# Nanobody swaps against a Burkholderiales thioredoxin

This site on a Burkholderiales thiol-disulfide isomerase/thioredoxin posed a mixed chemical problem. Aromatic and aliphatic side chains lay among several carboxylates, so a binder had to cover greasy surface beside charged groups that are costly to strip of water.

Target sequence: MPASEPLLIACLCAAWCGTCREYEPLFDSLRSEHPGARFAWVDIEDNDEVLGPIDVENFPTLLIARGDTPLFFGTVMPHLQTLARLVQSAVDGNLPGVREAGLEGMPARIRALPSDGL

Starting nanobody (VHH): DVQLVESGGGLVQPGGSLRLSCAASGRPISKDVMGWFRQAPGKAREFVVAISRLGYIIDAVSLEGRFTISRDNAKNTVYLQINSLRPEDTAVYYCASIVRTGWFDPYNPNEYDYWGQGTLVTVSS

The two are predicted to dock like this:
Amino acid sequence: MPASEPLLIACLCAAWCGTCREYEPLFDSLRSEHPGARFAWVDIEDNDEVLGPIDVENFPTLLIARGDTPLFFGTVMPHLQTLARLVQSAVDGNLPGVREAGLEGMPARIRALPSDGL
Amino acid sequence: DVQLVESGGGLVQPGGSLRLSCAASGRPISKDVMGWFRQAPGKAREFVVAISRLGYIIDAVSLEGRFTISRDNAKNTVYLQINSLRPEDTAVYYCASIVRTGWFDPYNPNEYDYWGQGTLVTVSS
């Protein structure tokens, strides 16, 4: 059953973005509460290959996926409560999914990135 | 070995436009964050605008979009287009770059690794 596929919580950001800098510790604080999910912090200036055809106009931008299926993609406010609710909804299977063209390969490209220090 | 050389400053009338150039050598500008600062007499250097390695524009809200950065990687040159010039825009304009990795604040001049010598823009009153 696809419900056992790994959950990916990825934040697309840039090292020059102050909002991203503020968001990172909030993002990290949820990692320990969801040990079955992979939390990935992606600096897109260093890893632009993950974007494929997608143009990220604003930061932070969150991708949530189960296996290779995108469940959420969008710019988010840097609020812990908002992030926590989104992640819990994904865990519960309560996100409706995303139909944006071009996202289908992004989870796999992010999962292929080296996981260091996070 | 890294050099940034600004040019294009001069005397202009209020409401006019001016394009400044920053010719870089020693490194490809495509690998760096490139920014423009200005310094009026007796004041601290003030952030104007920057462009990220991927081309994201980082601008100063207080300048109302009158300052546009662009770059030409083939010429290793960064440009600053200044429109609707006002007397308060009179300053020495500096090109600068951030070459390091990790978190940085692009609005803070202390974060920039290399600086040009500056070019003077004077807007007559």
């Amino acid at each position: 059953m696809p419900a056992s596929e790994p959950l990916l919580i990825a934040c697309l950001c840039a090292a020059w973005c102050g909002t991203c800098r503020e968001y990172e510790p909030l993002f990290d604080s949820l990692r320990s509460e969801h040990p079955g999910a992979r939390f990935a912090w992606v600096d897109i200036e260093d890893n632009d290959e993950v974007l494929g055809p997608i143009d990220v106009e604003n930061f932070p931008t969150l991708l949530i996926a189960r296996g290779d299926t995108p469940l959420f993609f969008g710019t988010v406010m840097p609020h812990l409560q908002t992030l926590a609710r989104l992640v819990q909804s994904a865990v519960d299977g309560n996100l409706p999914g995303v139909r944006e063209a071009g996202l289908e390969g992004m989870p796999a490209r992010i999962r292929a990135l080296p996981s260091d220090g996070l | 070995d890294v050099q940034l050389v600004e040019s294009g400053g001069g005397l202009v009338q209020p409401g006019g436009s001016l394009r400044l150039s920053c010719a870089a050598s020693g490194r490809p500008i495509s690998k760096d964050v490139m920014g423009w600062f200005r310094q009026a007499p007796g004041k601290a250097r003030e952030f104007v605008v920057a462009i990220s390695r991927l081309g994201y524009i980082i601008d100063a809200v207080s300048l109302e979009g009158r300052f546009t950065i662009s770059r030409d990687n083939a010429k290793n040159t960064v440009y600053l287009q200044i429109n609707s010039l006002r007397p308060e825009d009179t300053a020495v304009y500096y090109c600068a770059s951030i070459v390091r990795t990790g978190w940085f604040d692009p609005y803070n001049p202390n974060e920039y690794d290399y600086w040009g010598q500056g070019t003077l823009v004077t807007v007559s009153s």

Residues are numbered sequentially along each chain, not by an antibody scheme. Every swap was made in the binder, and each step was compared with the working design, the best one up to that point. All structures and effects on binding were computed, and none was tested experimentally.

## Step 1: Y56F

Binder Y56, in CDR2, lay against target W16, I44 and F59 and hydrogen-bonded to the backbone of target V56. With Y56F introduced, binding was predicted to weaken sharply. The variant could not be placed reliably on the target. Phenylalanine lacks only the hydroxyl, which suggested that the hydrogen bond mattered.

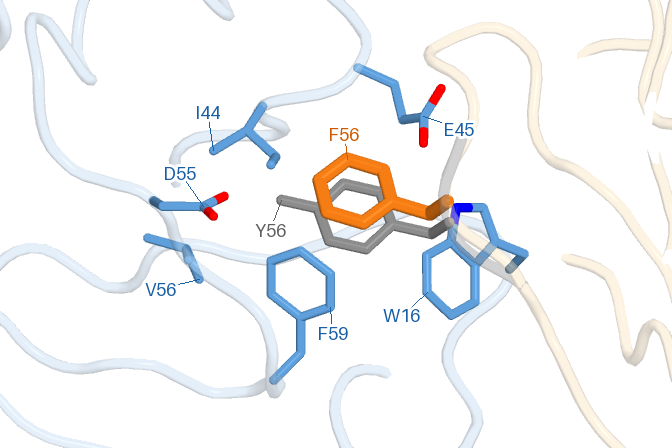
Y56F near target W16, I44, V56 and F59, with the old side chain gray, the new one orange and target residues blue. The close-ups each come from a single predicted structure, whose polar contacts are dashed; the text goes by what most predictions agree on, which may be fewer bonds.

## Step 2: Y56H

Histidine replaced the same tyrosine, whose ring touched target W16, I44 and F59. The Y56H variant was expected to bind far worse, and no dependable pose emerged. Histidine can form hydrogen bonds, but its shorter, more polar ring probably matched neither the reach nor the packing of tyrosine.

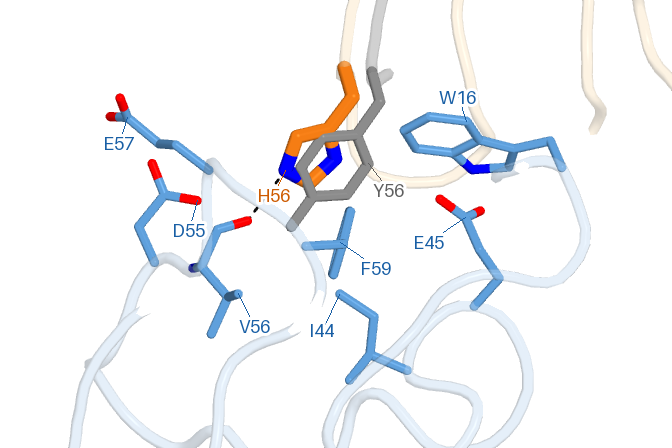
Y56H among target W16, I44, V56 and F59.

## Step 3: D32S

Binder D32, in CDR1, had no lasting contact with the target. In the prediction, D32S outperformed the working design, and it was carried forward.

The serine made no consistent contact either, and binder R53 lost its hydrogen bond to the backbone of target E45, so the contacts did not explain the gain. Removing a negative charge may have eased the approach to an acidic site.

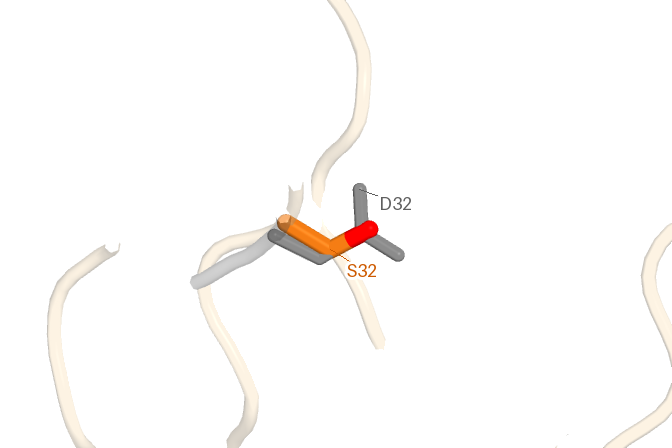
D32S, with no target residue near enough to be drawn.

## Step 4: L54R/G102N

Binder L54, in CDR2, rested on target I44, E45 and D48, and its backbone hydrogen-bonded to E45. Binder G102, in CDR3, only grazed target A15. For L54R/G102N, predicted binding deteriorated greatly relative to the working design. The placement of the binder was uncertain. Both swaps added bulk, and neither could be blamed alone.

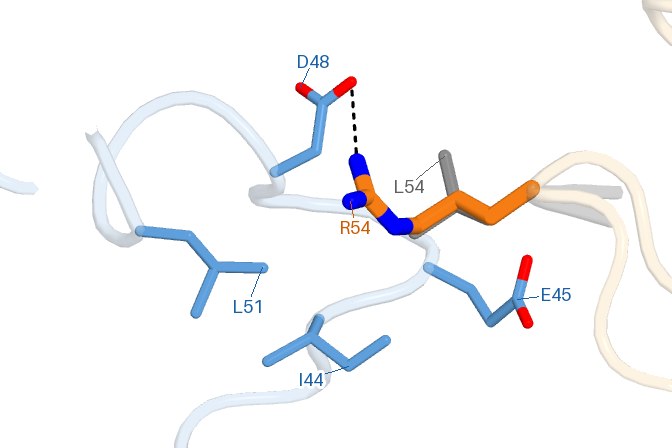
L54R beside target I44, E45, D48 and L51.

## Step 5: L54R/G102E

Arginine again replaced the leucine over target I44, E45 and D48, while glutamate replaced the glycine near target A15. In the presence of L54R/G102E, modeled binding appeared greatly diminished.

Binder R54 formed a salt bridge with target D48 and an added hydrogen bond to the backbone of E45, but no longer touched I44. Binder E102 still only brushed target A15. The lost nonpolar contact, the new acid or the loss of glycine's flexibility may have outweighed the salt bridge.

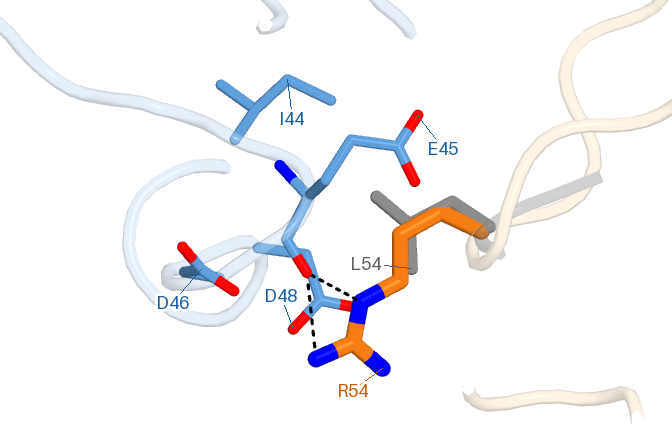
L54R with target I44, E45, D46 and D48.

## Step 6: Y56L

Leucine took the place of the tyrosine that touched target W16, I44 and F59 and bonded to V56. Once Y56L was introduced, binding was predicted to fall steeply. No trustworthy pose was obtained. Leucine has neither a ring nor a hydroxyl, so hydrophobicity alone seemed insufficient here.

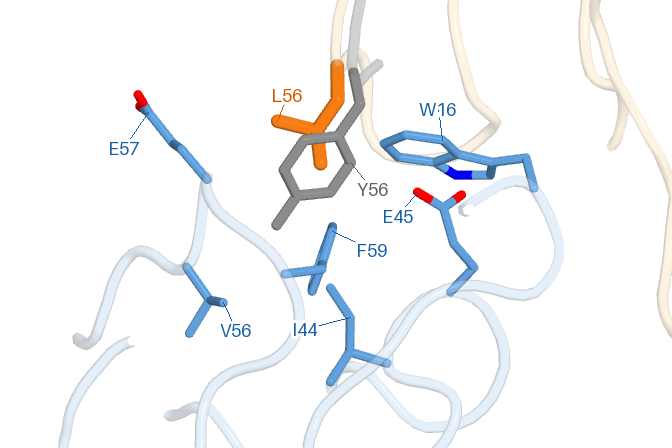
Y56L near target W16, I44, V56 and F59.

## Step 7: Y56F

This swap was repeated on the design carrying D32S, where binder Y56 still met target W16, I44, F59 and the V56 backbone. The Y56F variant was predicted to bind worse.

This time a pose was available, in which the ring kept its packing but the bond to target V56 was gone. That pointed more directly to the hydroxyl as the useful difference between the two rings.

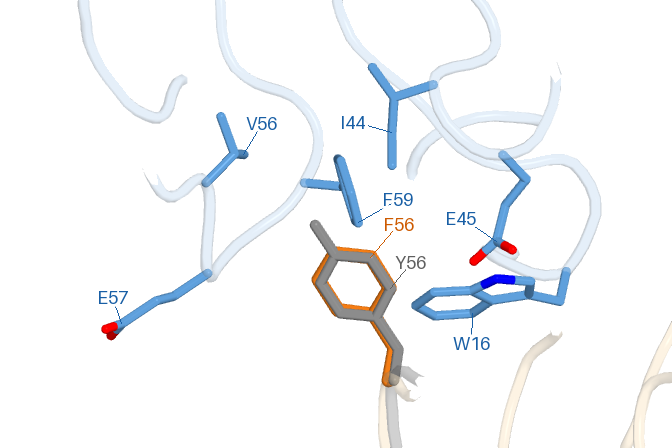
Y56F with target W16, I44, V56 and F59.

## Step 8: W103D

Binder W103, in CDR3, spread across target A15, C20, R21, E24 and W41 and hydrogen-bonded to E24. As modeled, W103D underperformed the working design by a wide margin.

The aspartate gave up that packing and put a negative charge near target E24. The backbone of binder F104 also lost its bond to target A15 and bonded to R21 instead. Lost surface and charge repulsion probably both contributed.

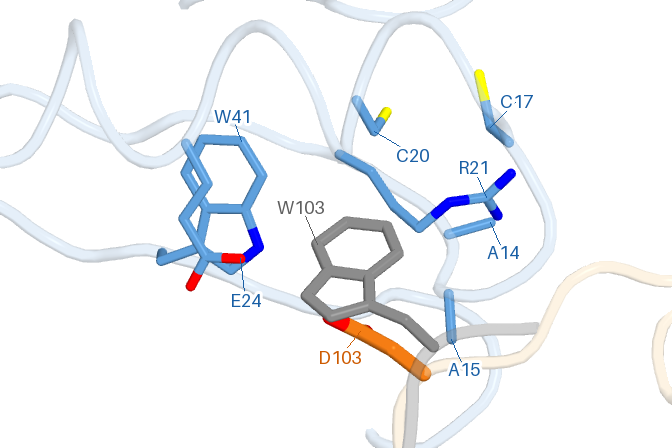
W103D among target A15, C20, R21, E24 and W41.

## Step 9: I29V/V33F

Neither I29 nor V33, both in the binder's CDR1, held a stable contact with the target. For I29V/V33F, computed binding improved over the working design, and both swaps were carried forward alongside D32S.

Binder F33 now reached target W16, while binder V29 still had no regular partner. Binder R53 regained its hydrogen bond to the backbone of target E45. Added aromatic packing was a plausible cause of the gain, but the two swaps were never separated.

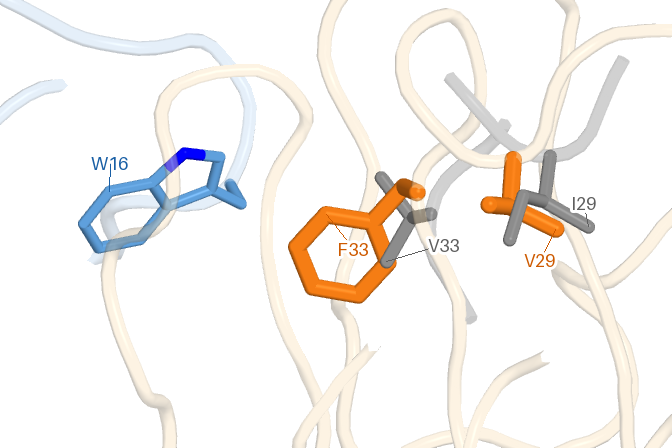
I29V/V33F with target W16.

## Step 10: F104Y

Binder F104, in CDR3, sat against target A15 and W16 and shared a backbone-to-backbone hydrogen bond with A15. With F104Y present, predicted binding appeared about the same, and the swap was not kept. Tyrosine reproduced those contacts, and its hydroxyl apparently found no partner on the target.

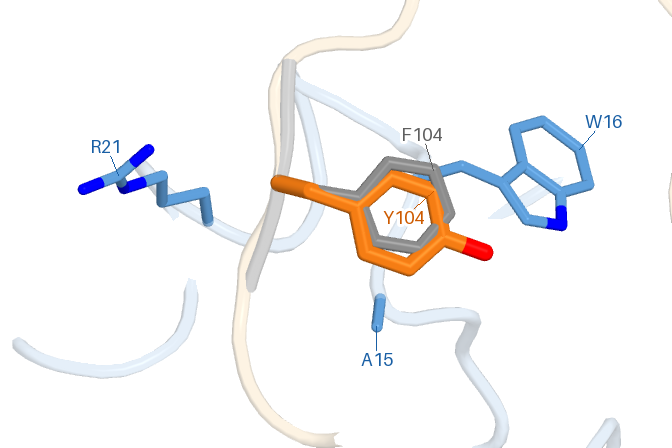
F104Y beside target A15, W16 and R21.

## Step 11: L54E/Y56A

Binder L54 covered target I44, E45 and D48. Binder Y56 now leaned on target V56 as well as W16, I44 and F59, while keeping its hydrogen bond. Introducing L54E/Y56A was predicted to weaken binding severely.

The model settled on no convincing arrangement. Removing the ring and placing an acid beside the target's acids were both plausible costs, which this step could not tell apart.

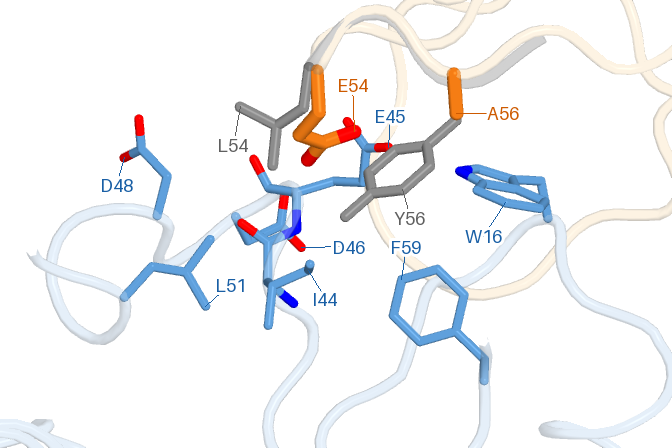
L54E/Y56A laid onto the earlier design's pose, near target W16, I44, E45, D48 and F59.

## Step 12: S52D/Y56A

Binder S52, in CDR2, touched target W16 and hydrogen-bonded to E45, while binder Y56 spanned target W16, I44, V56 and F59. The S52D/Y56A variant was expected to bind much worse.

Its pose was too uncertain to interpret. A charged aspartate cannot replace serine as a hydrogen-bond donor and might repel target E45, though losing the tyrosine could have been enough by itself.

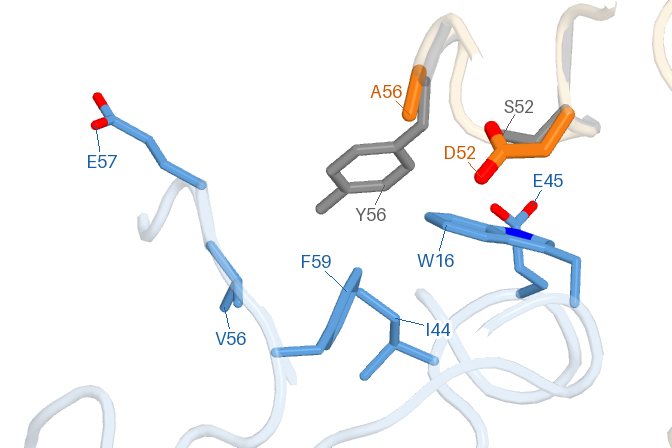
S52D/Y56A laid onto the earlier design's pose, near target W16, E45, V56 and F59.

## Step 13: L54P/I58P

Prolines replaced two CDR2 residues: L54, with its packing on target I44, E45 and D48 and its backbone bond to E45, and I58, which touched target W16. In the computed comparison, L54P/I58P fell far short of the working design.

Both prolines kept the same packing partners, and binder R53 gained a salt bridge with target E45. However, proline has no backbone NH, and the hydrogen bond from position 54 disappeared. That loss, or loop strain from either proline, may have been responsible.

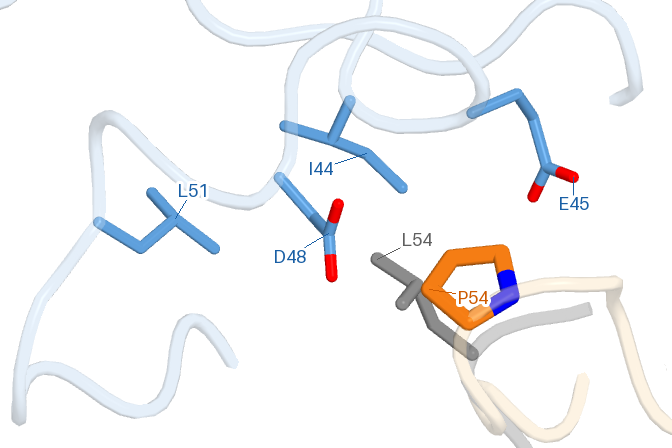
L54P with target I44, E45, D48 and L51.

## Step 14: L54E

The leucine over target I44, E45 and D48 was here swapped alone. For L54E, predicted binding deteriorated steeply against the working design.

Glutamate kept the backbone bond to target E45, but lost contact with I44 and brought its charge close to D48. Binder R53 also lost its bond to the backbone of target E45. The likely problem was charge repulsion together with lost nonpolar packing.

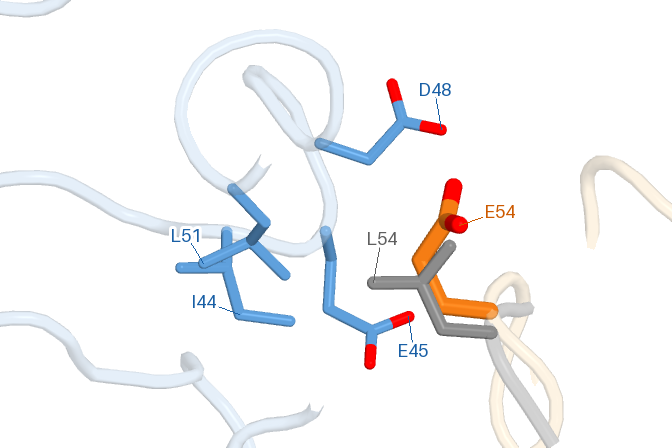
L54E near target I44, E45, D48 and L51.

## Step 15: P106M

Binder P106, in CDR3, lay against target W16. In the presence of P106M, modeled binding appeared essentially unaffected, and the working design kept its proline. Methionine touched the same tryptophan, suggesting that this nonpolar contact did not depend on the proline ring.

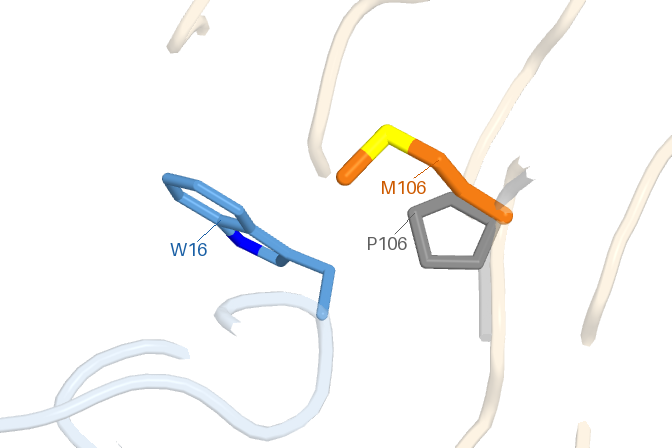
P106M beside target W16.

## Step 16: Y56F/D105W

Binder Y56 contacted target W16, I44, V56 and F59 and bonded to the V56 backbone. Binder D105, in CDR3, scarcely reached target R21. With Y56F/D105W introduced, binding was predicted to weaken.

Binder F56 kept the packing and extended it to target E57, but lacked the hydrogen bond. Binder W105 settled against target G18. Given the earlier results for Y56F alone, the missing hydroxyl was a likely cause, and the effect of D105W remained unclear.

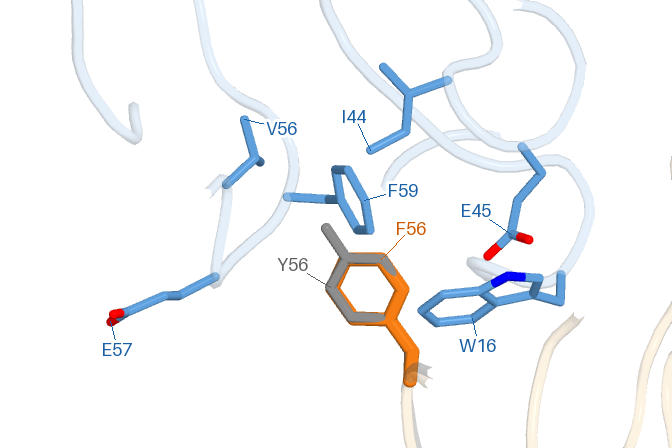
Y56F among target W16, I44, V56, E57 and F59.

## Final design: I29V/D32S/V33F

The best design overall carried three CDR1 swaps and was predicted to bind far better than the starting nanobody. Its interface was modeled with confidence.

Final sequence: DVQLVESGGGLVQPGGSLRLSCAASGRPVSKSFMGWFRQAPGKAREFVVAISRLGYIIDAVSLEGRFTISRDNAKNTVYLQINSLRPEDTAVYYCASIVRTGWFDPYNPNEYDYWGQGTLVTVSS

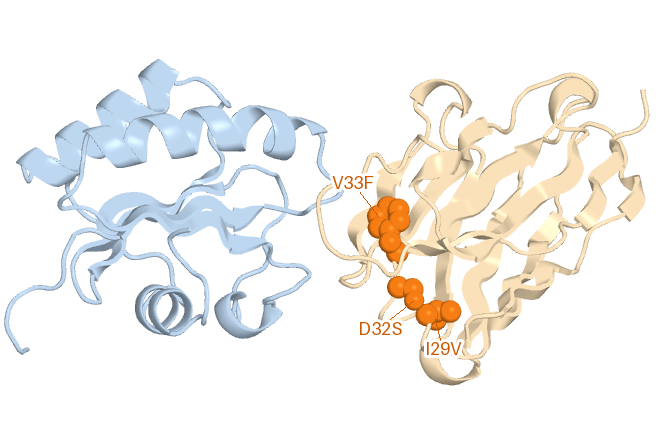
The whole final complex, with the target pale blue, the binder pale orange and the side chains changed by I29V/D32S/V33F as orange spheres.

## What this target wanted from a binder

The predictions favored surrounding target W16, which binder F33, S52, Y56, I58, F104 and P106 all touched. Tyrosine was preferred to every alternative tried at position 56, probably because it combined ring packing with a bond to the backbone of target V56. At 103, a broad tryptophan able to bond to target E24 was strongly favored over aspartate. Tyrosine at 104 and methionine at 106 were tolerated without gain.

Along the acidic stretch, the best model used binder S52 to bond to target E45, binder R53 to pair with target D46, and a leucine at 54 to cover target I44 while offering its backbone NH to E45. In CDR1, the predictions favored serine over aspartate at 32, and V29 together with F33.

They argued against acids at 54 or 103, near the target's carboxylates, and against giving up the tyrosine at 56. Arginine at 54, aspartate at 52, replacements for G102 and prolines at 54 and 58 also fared poorly, though each was tried only as part of a pair.